Nanobody design against Mycoplasmoides elongation factor P

The target was elongation factor P from Mycoplasmoides, a bacterial translation factor that helps ribosomes through runs of proline.

Target sequence: MANFIPAKDLRSGHTIVWKNDLYQVLDHSFNKTAMRGGIVKCKIKNLKTGAIITQEFTGERLEQAVIDRVKANYSYESDNGYIFYNATTFDEIIIAKDLMNWEKNFLSDNLEVTISLYENRILGINLPETVSVLVVEAEDAVKGDTATALTKKAWLESGLEVIVPQFIKSGEVINVSTVDGKYKSR

Starting nanobody (VHH) sequence: QVQLVESGGGLVQAGGSLRLSCAASGFIRRIRVLWWYRQAPGKEREWVAAIASRNGRTWYADSVKGRFTISRDNAKNTVYLQMNSLKPEDTAVYYCNVVGDDPGRRLVNYWGQGTQVTVSA

Here is the predicted structure of the unmutated complex.
Amino acid sequence: MANFIPAKDLRSGHTIVWKNDLYQVLDHSFNKTAMRGGIVKCKIKNLKTGAIITQEFTGERLEQAVIDRVKANYSYESDNGYIFYNATTFDEIIIAKDLMNWEKNFLSDNLEVTISLYENRILGINLPETVSVLVVEAEDAVKGDTATALTKKAWLESGLEVIVPQFIKSGEVINVSTVDGKYKSR
Amino acid sequence: QVQLVESGGGLVQAGGSLRLSCAASGFIRRIRVLWWYRQAPGKEREWVAAIASRNGRTWYADSVKGRFTISRDNAKNTVYLQMNSLKPEDTAVYYCNVVGDDPGRRLVNYWGQGTQVTVSA
Repeated sequence: MANFIPAKDLRSGHTIVWKNDLYQVLDHSFNKTAMRGGIVKCKIKNLKTGAIITQEFTGERLEQAVIDRVKANYSYESDNGYIFYNATTFDEIIIAKDLMNWEKNFLSDNLEVTISLYENRILGINLPETVSVLVVEAEDAVKGDTATALTKKAWLESGLEVIVPQFIKSGEVINVSTVDGKYKSR
Repeated sequence: QVQLVESGGGLVQAGGSLRLSCAASGFIRRIRVLWWYRQAPGKEREWVAAIASRNGRTWYADSVKGRFTISRDNAKNTVYLQMNSLKPEDTAVYYCNVVGDDPGRRLVNYWGQGTQVTVSA
């Protein structure tokens, strides 16, 4: 059955069903007026459209969406999207390619991720903060840059360009941030 | 174990074409990336081209861009380097180099023994 939450209890990260759409609460503020019983001002994002609005709620109870978060392991890319398997049930989860524009750069066999679901609809994917990735090509430090350069360009097997220290070579495994794609260590 | 076998080298006149092949014998769970390198006498080995199996993405050294094409035949587990508009500067021993997964999920690096390409003026 539906869960309801008083608007005054909304916090960043809550998801609500409002006006027949899913909205994620990004931020909230409480504007107290003793005569009115308080006004909650929320910055909310429509998860269908991406639109961000500021909405006031006065004494309302809102339907809270229950978000399932499941661990899943990456398997392969198909014509229909990126294939994952639920780590517990082994059910197949397909994530559309247009939802994976950034995340595709960090996928490897059996990478464990967390997938957020609402009533079997995929809302998002969380990658580990740091992943190990294979360098396909790195610039020649002697030929491609000035003598004083401390870093150089490299490319991962996904095609992602990463700025790396001069000592990184093709065929090496490095650790990169999945948040910003930056080199962390080897 | 796994052996890489390059073939297709030989003598060709400037402006001609050659097609190199790199075939793997033995078991590799999954080839991830294949590189072509070359080494001219008295010079350091330099990379030429690469192909990633995951997405088919290719990379080329500036010196060969537009003249060389790397491709893969997944059915034959073979990678090709098509070399067009060959120049004397392309004269070298060409090596394939593969990184792949073995059954233990360890990355394993394999090198071929090379094939000679000689381009005459």

The site centred on target strands carrying a hydrophobic patch, Leu134 and Val136, with Glu137, Trp155 and Val173 nearby. Neighbouring target loops contributed the acidic Asp109 and Glu157. Residues are numbered sequentially along each chain, without an antibody numbering scheme. Nothing was measured at the bench: all structures and effects on binding came from a model.

In the starting binder, Val33 and Trp35 of CDR1 lay against target Val136, and Trp35 also hydrogen-bonded to its backbone. Binder Arg29 and Arg32 formed salt bridges with target Asp109 and Glu157, respectively. CDR2 added backbone hydrogen bonds and packing, CDR3 reached target Leu134, and framework Trp47 rested on target Glu137. Each variant was built from and compared with the template, meaning the best design up to that point.

1. W35I+W59F was predicted to be deleterious. Binder Trp35 had covered target Val136, Ser170 and Gly171, while Trp59 in CDR2 had lain against target Val136, Trp155 and Glu157. The variant could not be placed reliably on the target. Both swaps reduced the surface available for packing, and isoleucine lacks the indole's hydrogen-bond donor, so either could have been responsible.

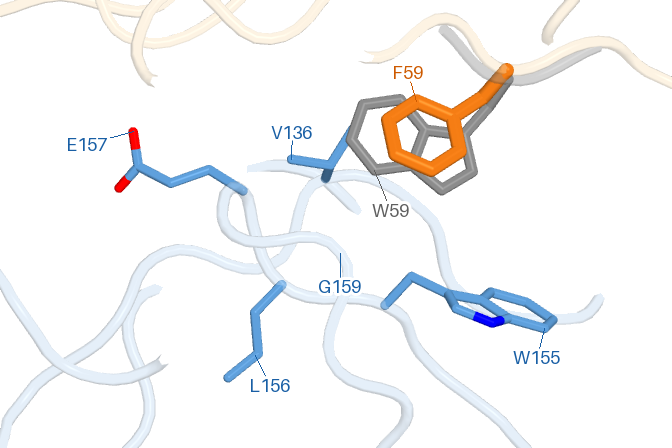
W59F overlaid on the template's pose, with the old side chain gray, the new one orange, and target residues including Val136, Trp155 and Glu157 blue. Here and below, any dashes link polar atoms that lie close in one sampled model; some don't hold up in repeat predictions, and the text doesn't count them.

2. R32N+A50M+R54V was expected to give a weaker binder. In the template, Arg32 had paired with target Glu157 and leaned on Leu134. In CDR2, Ala50 had grazed target Val136, and Arg54 had hydrogen-bonded to the backbone of target Lys104 and Leu107. No dependable complex emerged, so the loss of two arginines and possible crowding by methionine both remained plausible causes.

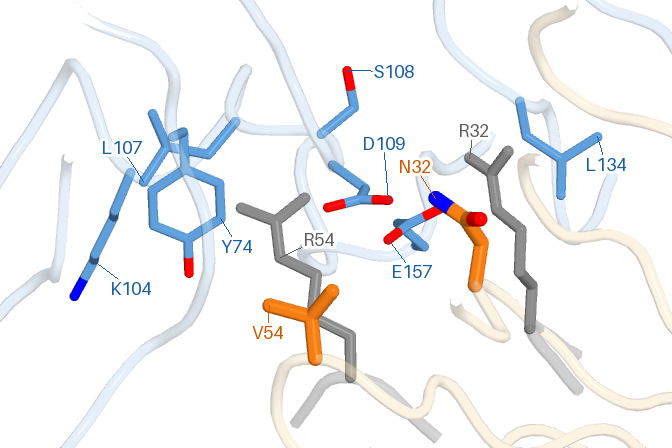
R54V and R32N, with target Lys104, Leu107, Asp109, Leu134 and Glu157.

3. V99A, in CDR3, was predicted to be beneficial, and the variant became the template. Valine had packed against target Leu134, which alanine only brushed. In exchange, binder Trp35 reached Leu134, binder Arg54 met target Ser158, and binder Arg105 hydrogen-bonded to target Asn110. The smaller side chain may have let its neighbours settle closer to the target.

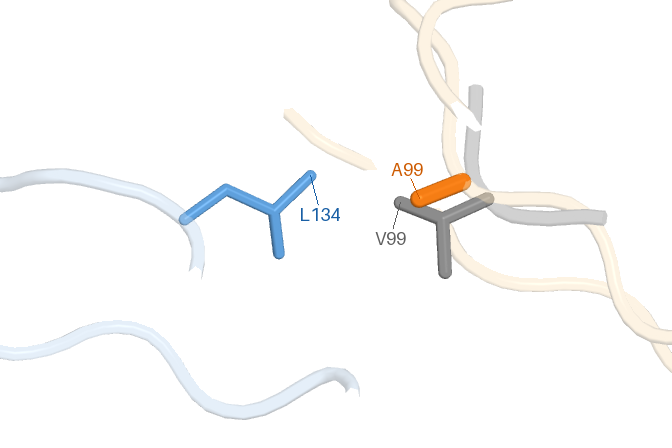
V99A beside target Leu134.

4. A52Y+R54Y, both in CDR2, was predicted to be strongly deleterious. Binder Ala52 had sat just within reach of target Glu157, while Arg54 had contacted target Ser158 and the Lys104 backbone. The model found no convincing placement for the variant. An aromatic ring may have been too large for position 52, although that effect could not be separated from losing the arginine.

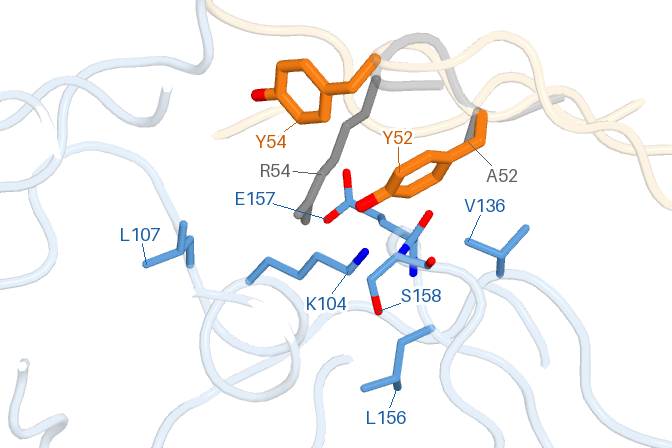
R54Y and A52Y overlaid on the template's pose, with target Lys104, Val136, Glu157 and Ser158.

5. A52V alone was predicted to be neutral, leaving the template unchanged. Valine packed against target Val136 and Glu157, where alanine had only skimmed the latter. Meanwhile, binder Arg54 lost its hydrogen bond to target Lys104 and its contact with Ser158, so gains and losses may have cancelled.

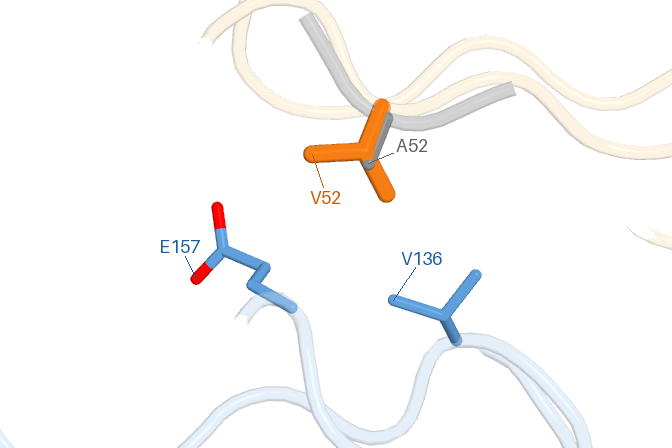
A52V with target Val136 and Glu157.

6. With L107I in CDR3, the nanobody was expected to be a weaker binder. Isoleucine engaged target Leu134 and Val173 more fully than leucine had, and binder Arg30 gained contact with target Asp109. However, binder Trp59 left target Trp155, and binder Arg105 lost its hydrogen bond to target Asn110. Fitting the beta-branched side chain apparently cost more elsewhere than it gained locally.

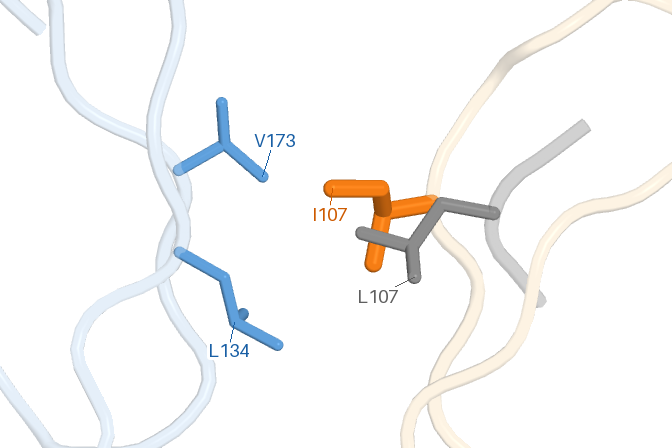
L107I with target Leu134 and Val173.

7. A52K was predicted to be highly deleterious. Binder Ala52 had lightly touched target Glu157, so a salt bridge might have seemed possible, but the lysine variant had no reliable bound arrangement. The position probably offered too little room for a long, charged side chain, even with an acid nearby.

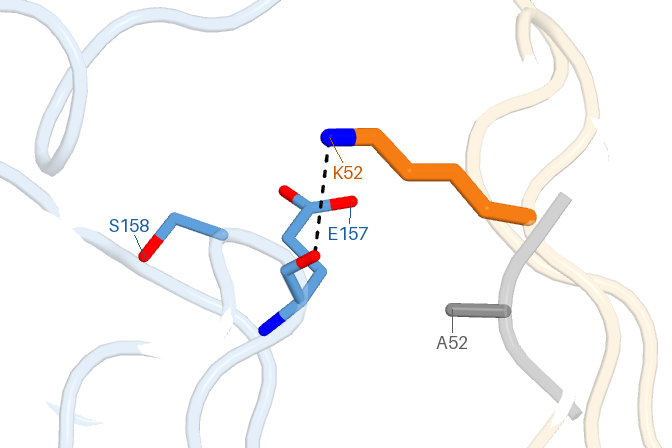
A52K with target Glu157 and Ser158.

8. R57L+R105Y was expected to make a stronger binder, and both swaps were carried forward. In CDR2, Arg57 had rested on target Gly159, whereas leucine only skimmed the Glu157 to Gly159 stretch. In CDR3, Arg105 had formed a salt bridge with target Asp109 and a hydrogen bond with Asn110; tyrosine packed against both instead. Binder Leu107 also settled onto target Leu134. A ring may have suited this loop better than a flexible charged chain, since exposed salt bridges often contribute little, but neither swap was tested alone.

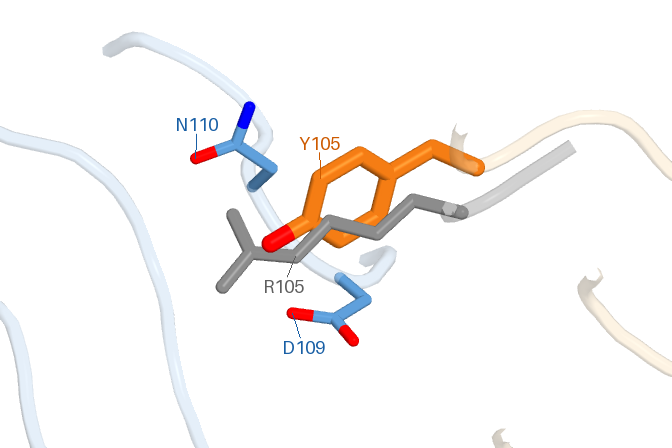
R105Y with target Asp109 and Asn110.

9. N55S, in CDR2, was predicted to be strongly deleterious. Serine kept the hydrogen bond that asparagine had made to the backbone of target Glu157 and added contact with Ser158. Binder Arg30 gained a salt bridge to target Asp109, and binder Ala52 packed against Glu157. These contacts did not explain the result.

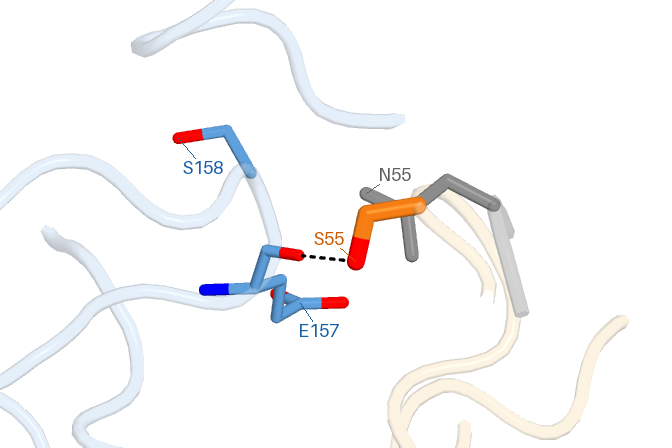
N55S with target Glu157 and Ser158.

10. R30P+A52V+N109S was predicted to be beneficial, and all three swaps entered the template. Binder Val52 again packed against target Val136 and Glu157, and binder Arg54 again lost its bond to target Lys104. In CDR1, proline gave up Arg30's slight contact with target Asp109, while binder position 109, in CDR3, had no persistent contact before or after. A close approach between binder Asp101 and target Asp109 also disappeared, possibly relieving repulsion. Since A52V had been neutral on an earlier template, the gain may have depended on its companion swaps or on the changed background.

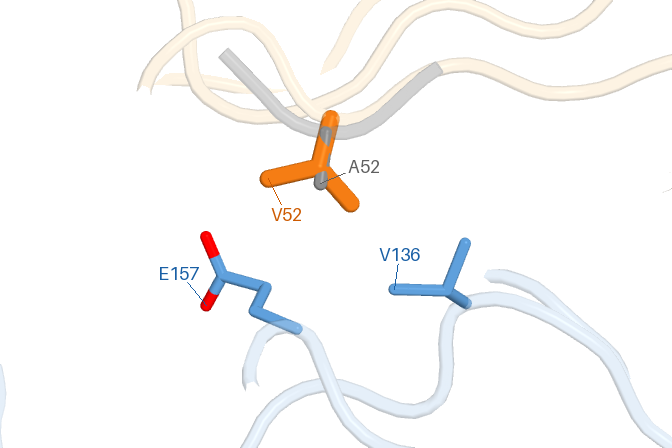
A52V beside target Val136 and Glu157.

11. A99S was expected to yield a much weaker binder. Serine grazed target Leu134 just as alanine had, but the nanobody shifted and its Leu107 came off target Val173. A hydroxyl was probably costly to bury beside the hydrophobic patch. Together with V99A, this suggested that position 99 needed to be both small and nonpolar.

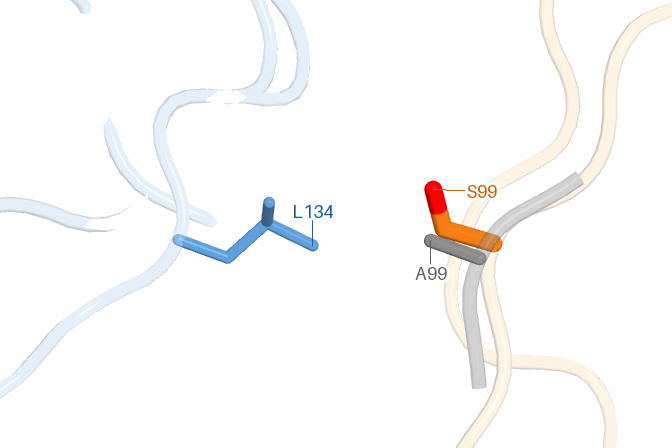
A99S beside target Leu134.

12. R54L+N55S+L107M was predicted to be markedly deleterious. Binder positions 54 and 55 no longer held any steady contact, losing a light touch on target Asp109 and the hydrogen bond to Glu157. Binder Leu107 had covered target Leu134 and Val173, whereas methionine merely brushed Gly171. The nanobody moved, and its Val52 and Tyr105 lost their packing on target Val136 and Asp109, respectively. Given its earlier result, N55S could have accounted for much of the damage.

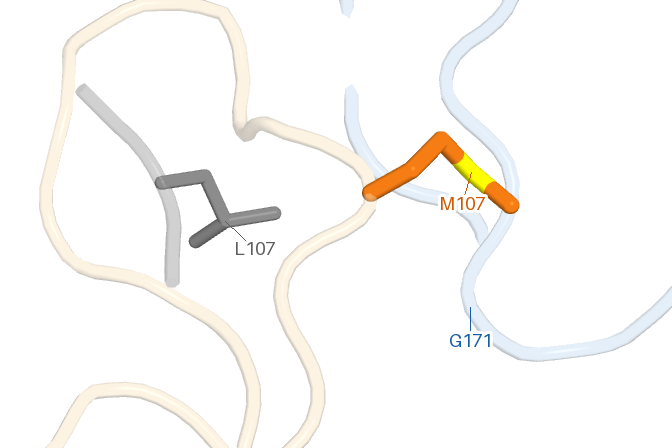
L107M near target Gly171, with the template overlaid on the variant's pose.

13. V52T+Y105R was expected to produce a far weaker binder. Threonine, though shaped like valine, kept only marginal contact with target Val136 and Glu157. The restored Arg105 did not recover its old bonds to target Asp109 and Asn110, and only grazed Val173. Binder Arg29 gained a salt bridge to target Asp109, but binder Asn55 lost its hydrogen bond. Added polarity at position 52 and removal of the ring at 105 could each have contributed.

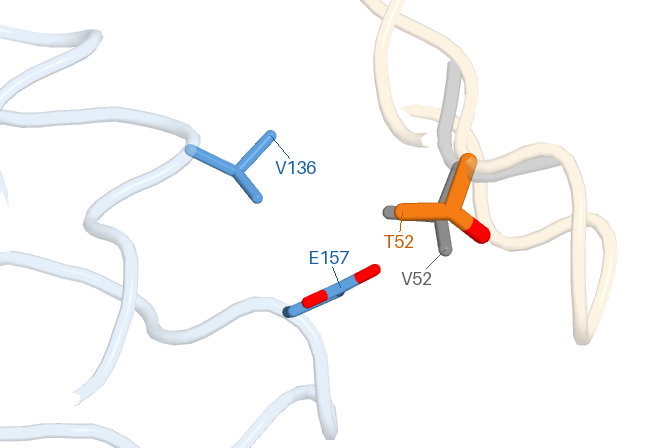
V52T with target Val136 and Glu157.

14. V33I+N55Y+Y105E was predicted to be severely deleterious. Binder Val33 had nestled among target Leu134, Val136 and Glu157, with binder Asn55 holding the Glu157 backbone and Tyr105 covering target Asp109 and Asn110. The variant gave no trustworthy complex. Extra bulk at positions 33 and 55, and a new negative charge near Asp109, were all possible liabilities.

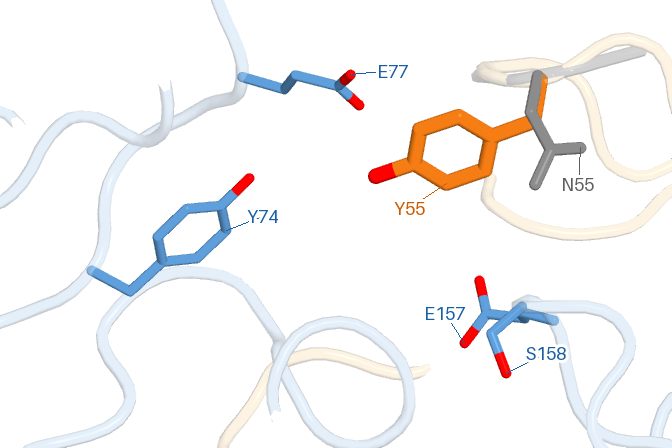
N55Y overlaid on the template's pose, with target Tyr74, Glu77, Glu157 and Ser158.

15. For A50V+A99P+L107M, the prediction was a much weaker binder. Binder Ala50 and Ala99 had lightly touched target Val136 and Leu134, respectively, and binder Leu107 had spanned target Leu134 and Val173. The variant's placement was too uncertain to read new contacts. Proline may have distorted the base of CDR3, but its effect was not isolated.

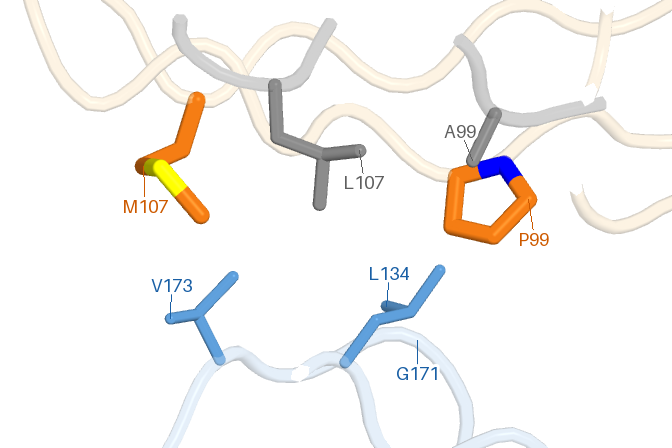
L107M and A99P overlaid on the template's pose, with target Leu134, Gly171 and Val173.

16. L107N was predicted to be deleterious. Leucine's packing against target Leu134 and Val173 gave way to glancing contacts with Gly171, Glu172 and Val173. Binder Arg32 gained contact with target Leu134 as Trp35 lost it, and binder Tyr105 left target Asp109 and Asn110. A polar amide seemed a poor substitute on this hydrophobic surface.

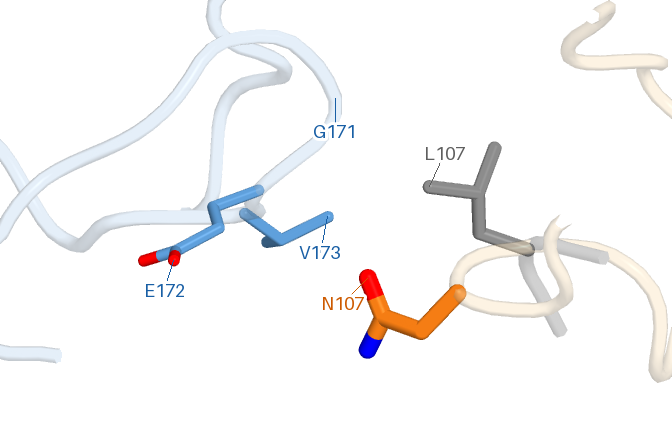
L107N with target Gly171, Glu172 and Val173, the template overlaid on the variant's pose.

17. W35D was expected to give a far weaker binder. The binder's tryptophan had covered target Leu134, Val136 and Gly171 while hydrogen-bonding to the Val136 backbone. With aspartate, the model could not settle on a complex. The likely reason was that a small, charged group supplied neither the indole's broad surface nor its hydrogen-bond donor.

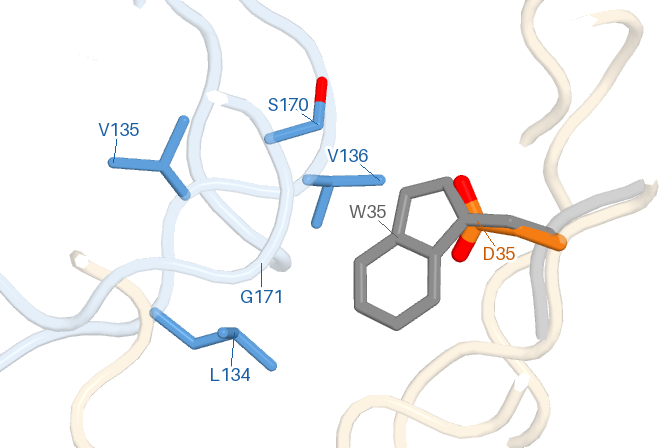
W35D overlaid on the template's pose, with target Leu134, Val136, Ser170 and Gly171.

18. R32E+R54S+Y105F was predicted to be strongly deleterious. In the template, Arg32 had formed a salt bridge with target Glu157, Arg54 had skimmed target Asp109, and Tyr105 had lain against target Asp109 and Asn110. No reliable binding geometry was found. Charge reversal opposite Glu157 was the most obvious suspect, although the other two swaps could not be excluded.

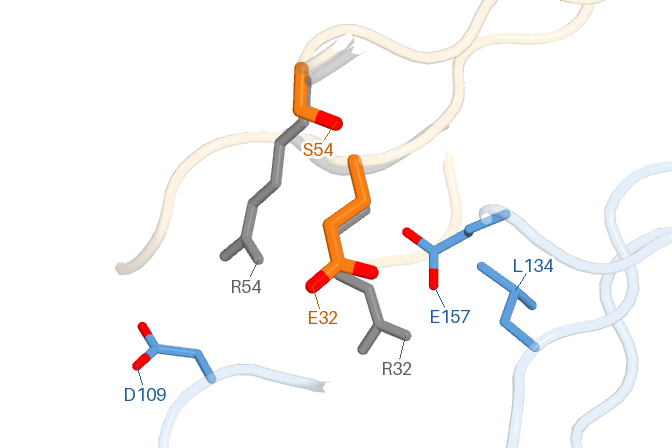
R32E and R54S overlaid on the template's pose, with target Asp109, Leu134 and Glu157.

The best design overall was variant 10, which carried R30P+A52V+R57L+V99A+R105Y+N109S relative to the start. It was expected to be a much stronger binder than the starting nanobody, although confidence in its modelled interface was only moderate.

Final sequence: QVQLVESGGGLVQAGGSLRLSCAASGFIRPIRVLWWYRQAPGKEREWVAAIVSRNGLTWYADSVKGRFTISRDNAKNTVYLQMNSLKPEDTAVYYCNVAGDDPGYRLVSYWGQGTQVTVSA

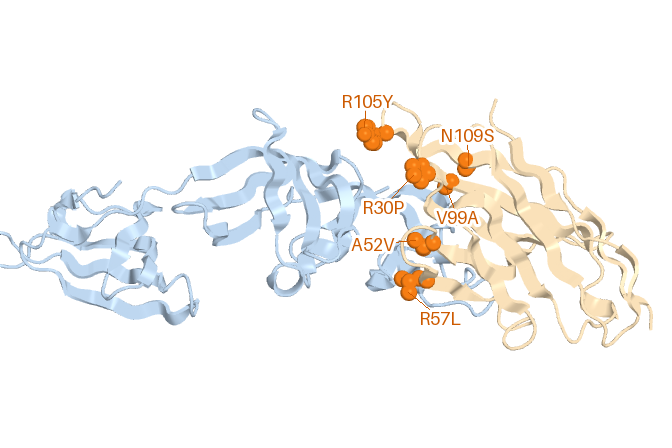
The final complex, with the target pale blue, the binder pale orange, and side chains that differ from the start shown as orange spheres.

The predictions favored a binder that covered target Leu134, Val136 and Val173 with closely fitted hydrophobic side chains. On the binder, single swaps supported tryptophan at 35, alanine at 99 and leucine at 107. Binder Val33 and Val52 completed this core, with alanine also tolerated at 52, while Trp47 and Trp59 extended it toward target Glu137 and Trp155. At the rim, the favored binder met target Glu157 with Arg32 for its charge and Asn55 for its backbone, and laid Tyr105 against target Asp109 and Asn110. The evidence for Arg32 and Tyr105 came only from combined swaps.

The predictions argued against polar side chains at binder positions 35, 99 and 107, lysine at 52 and, less directly, aromatic bulk at 52 or acids facing the target's acidic loops. Even the conservative N55S and L107I were disfavored despite adding local contacts, so the modelled site appeared to reward side chains that fitted exactly, more than those that simply touched more of it.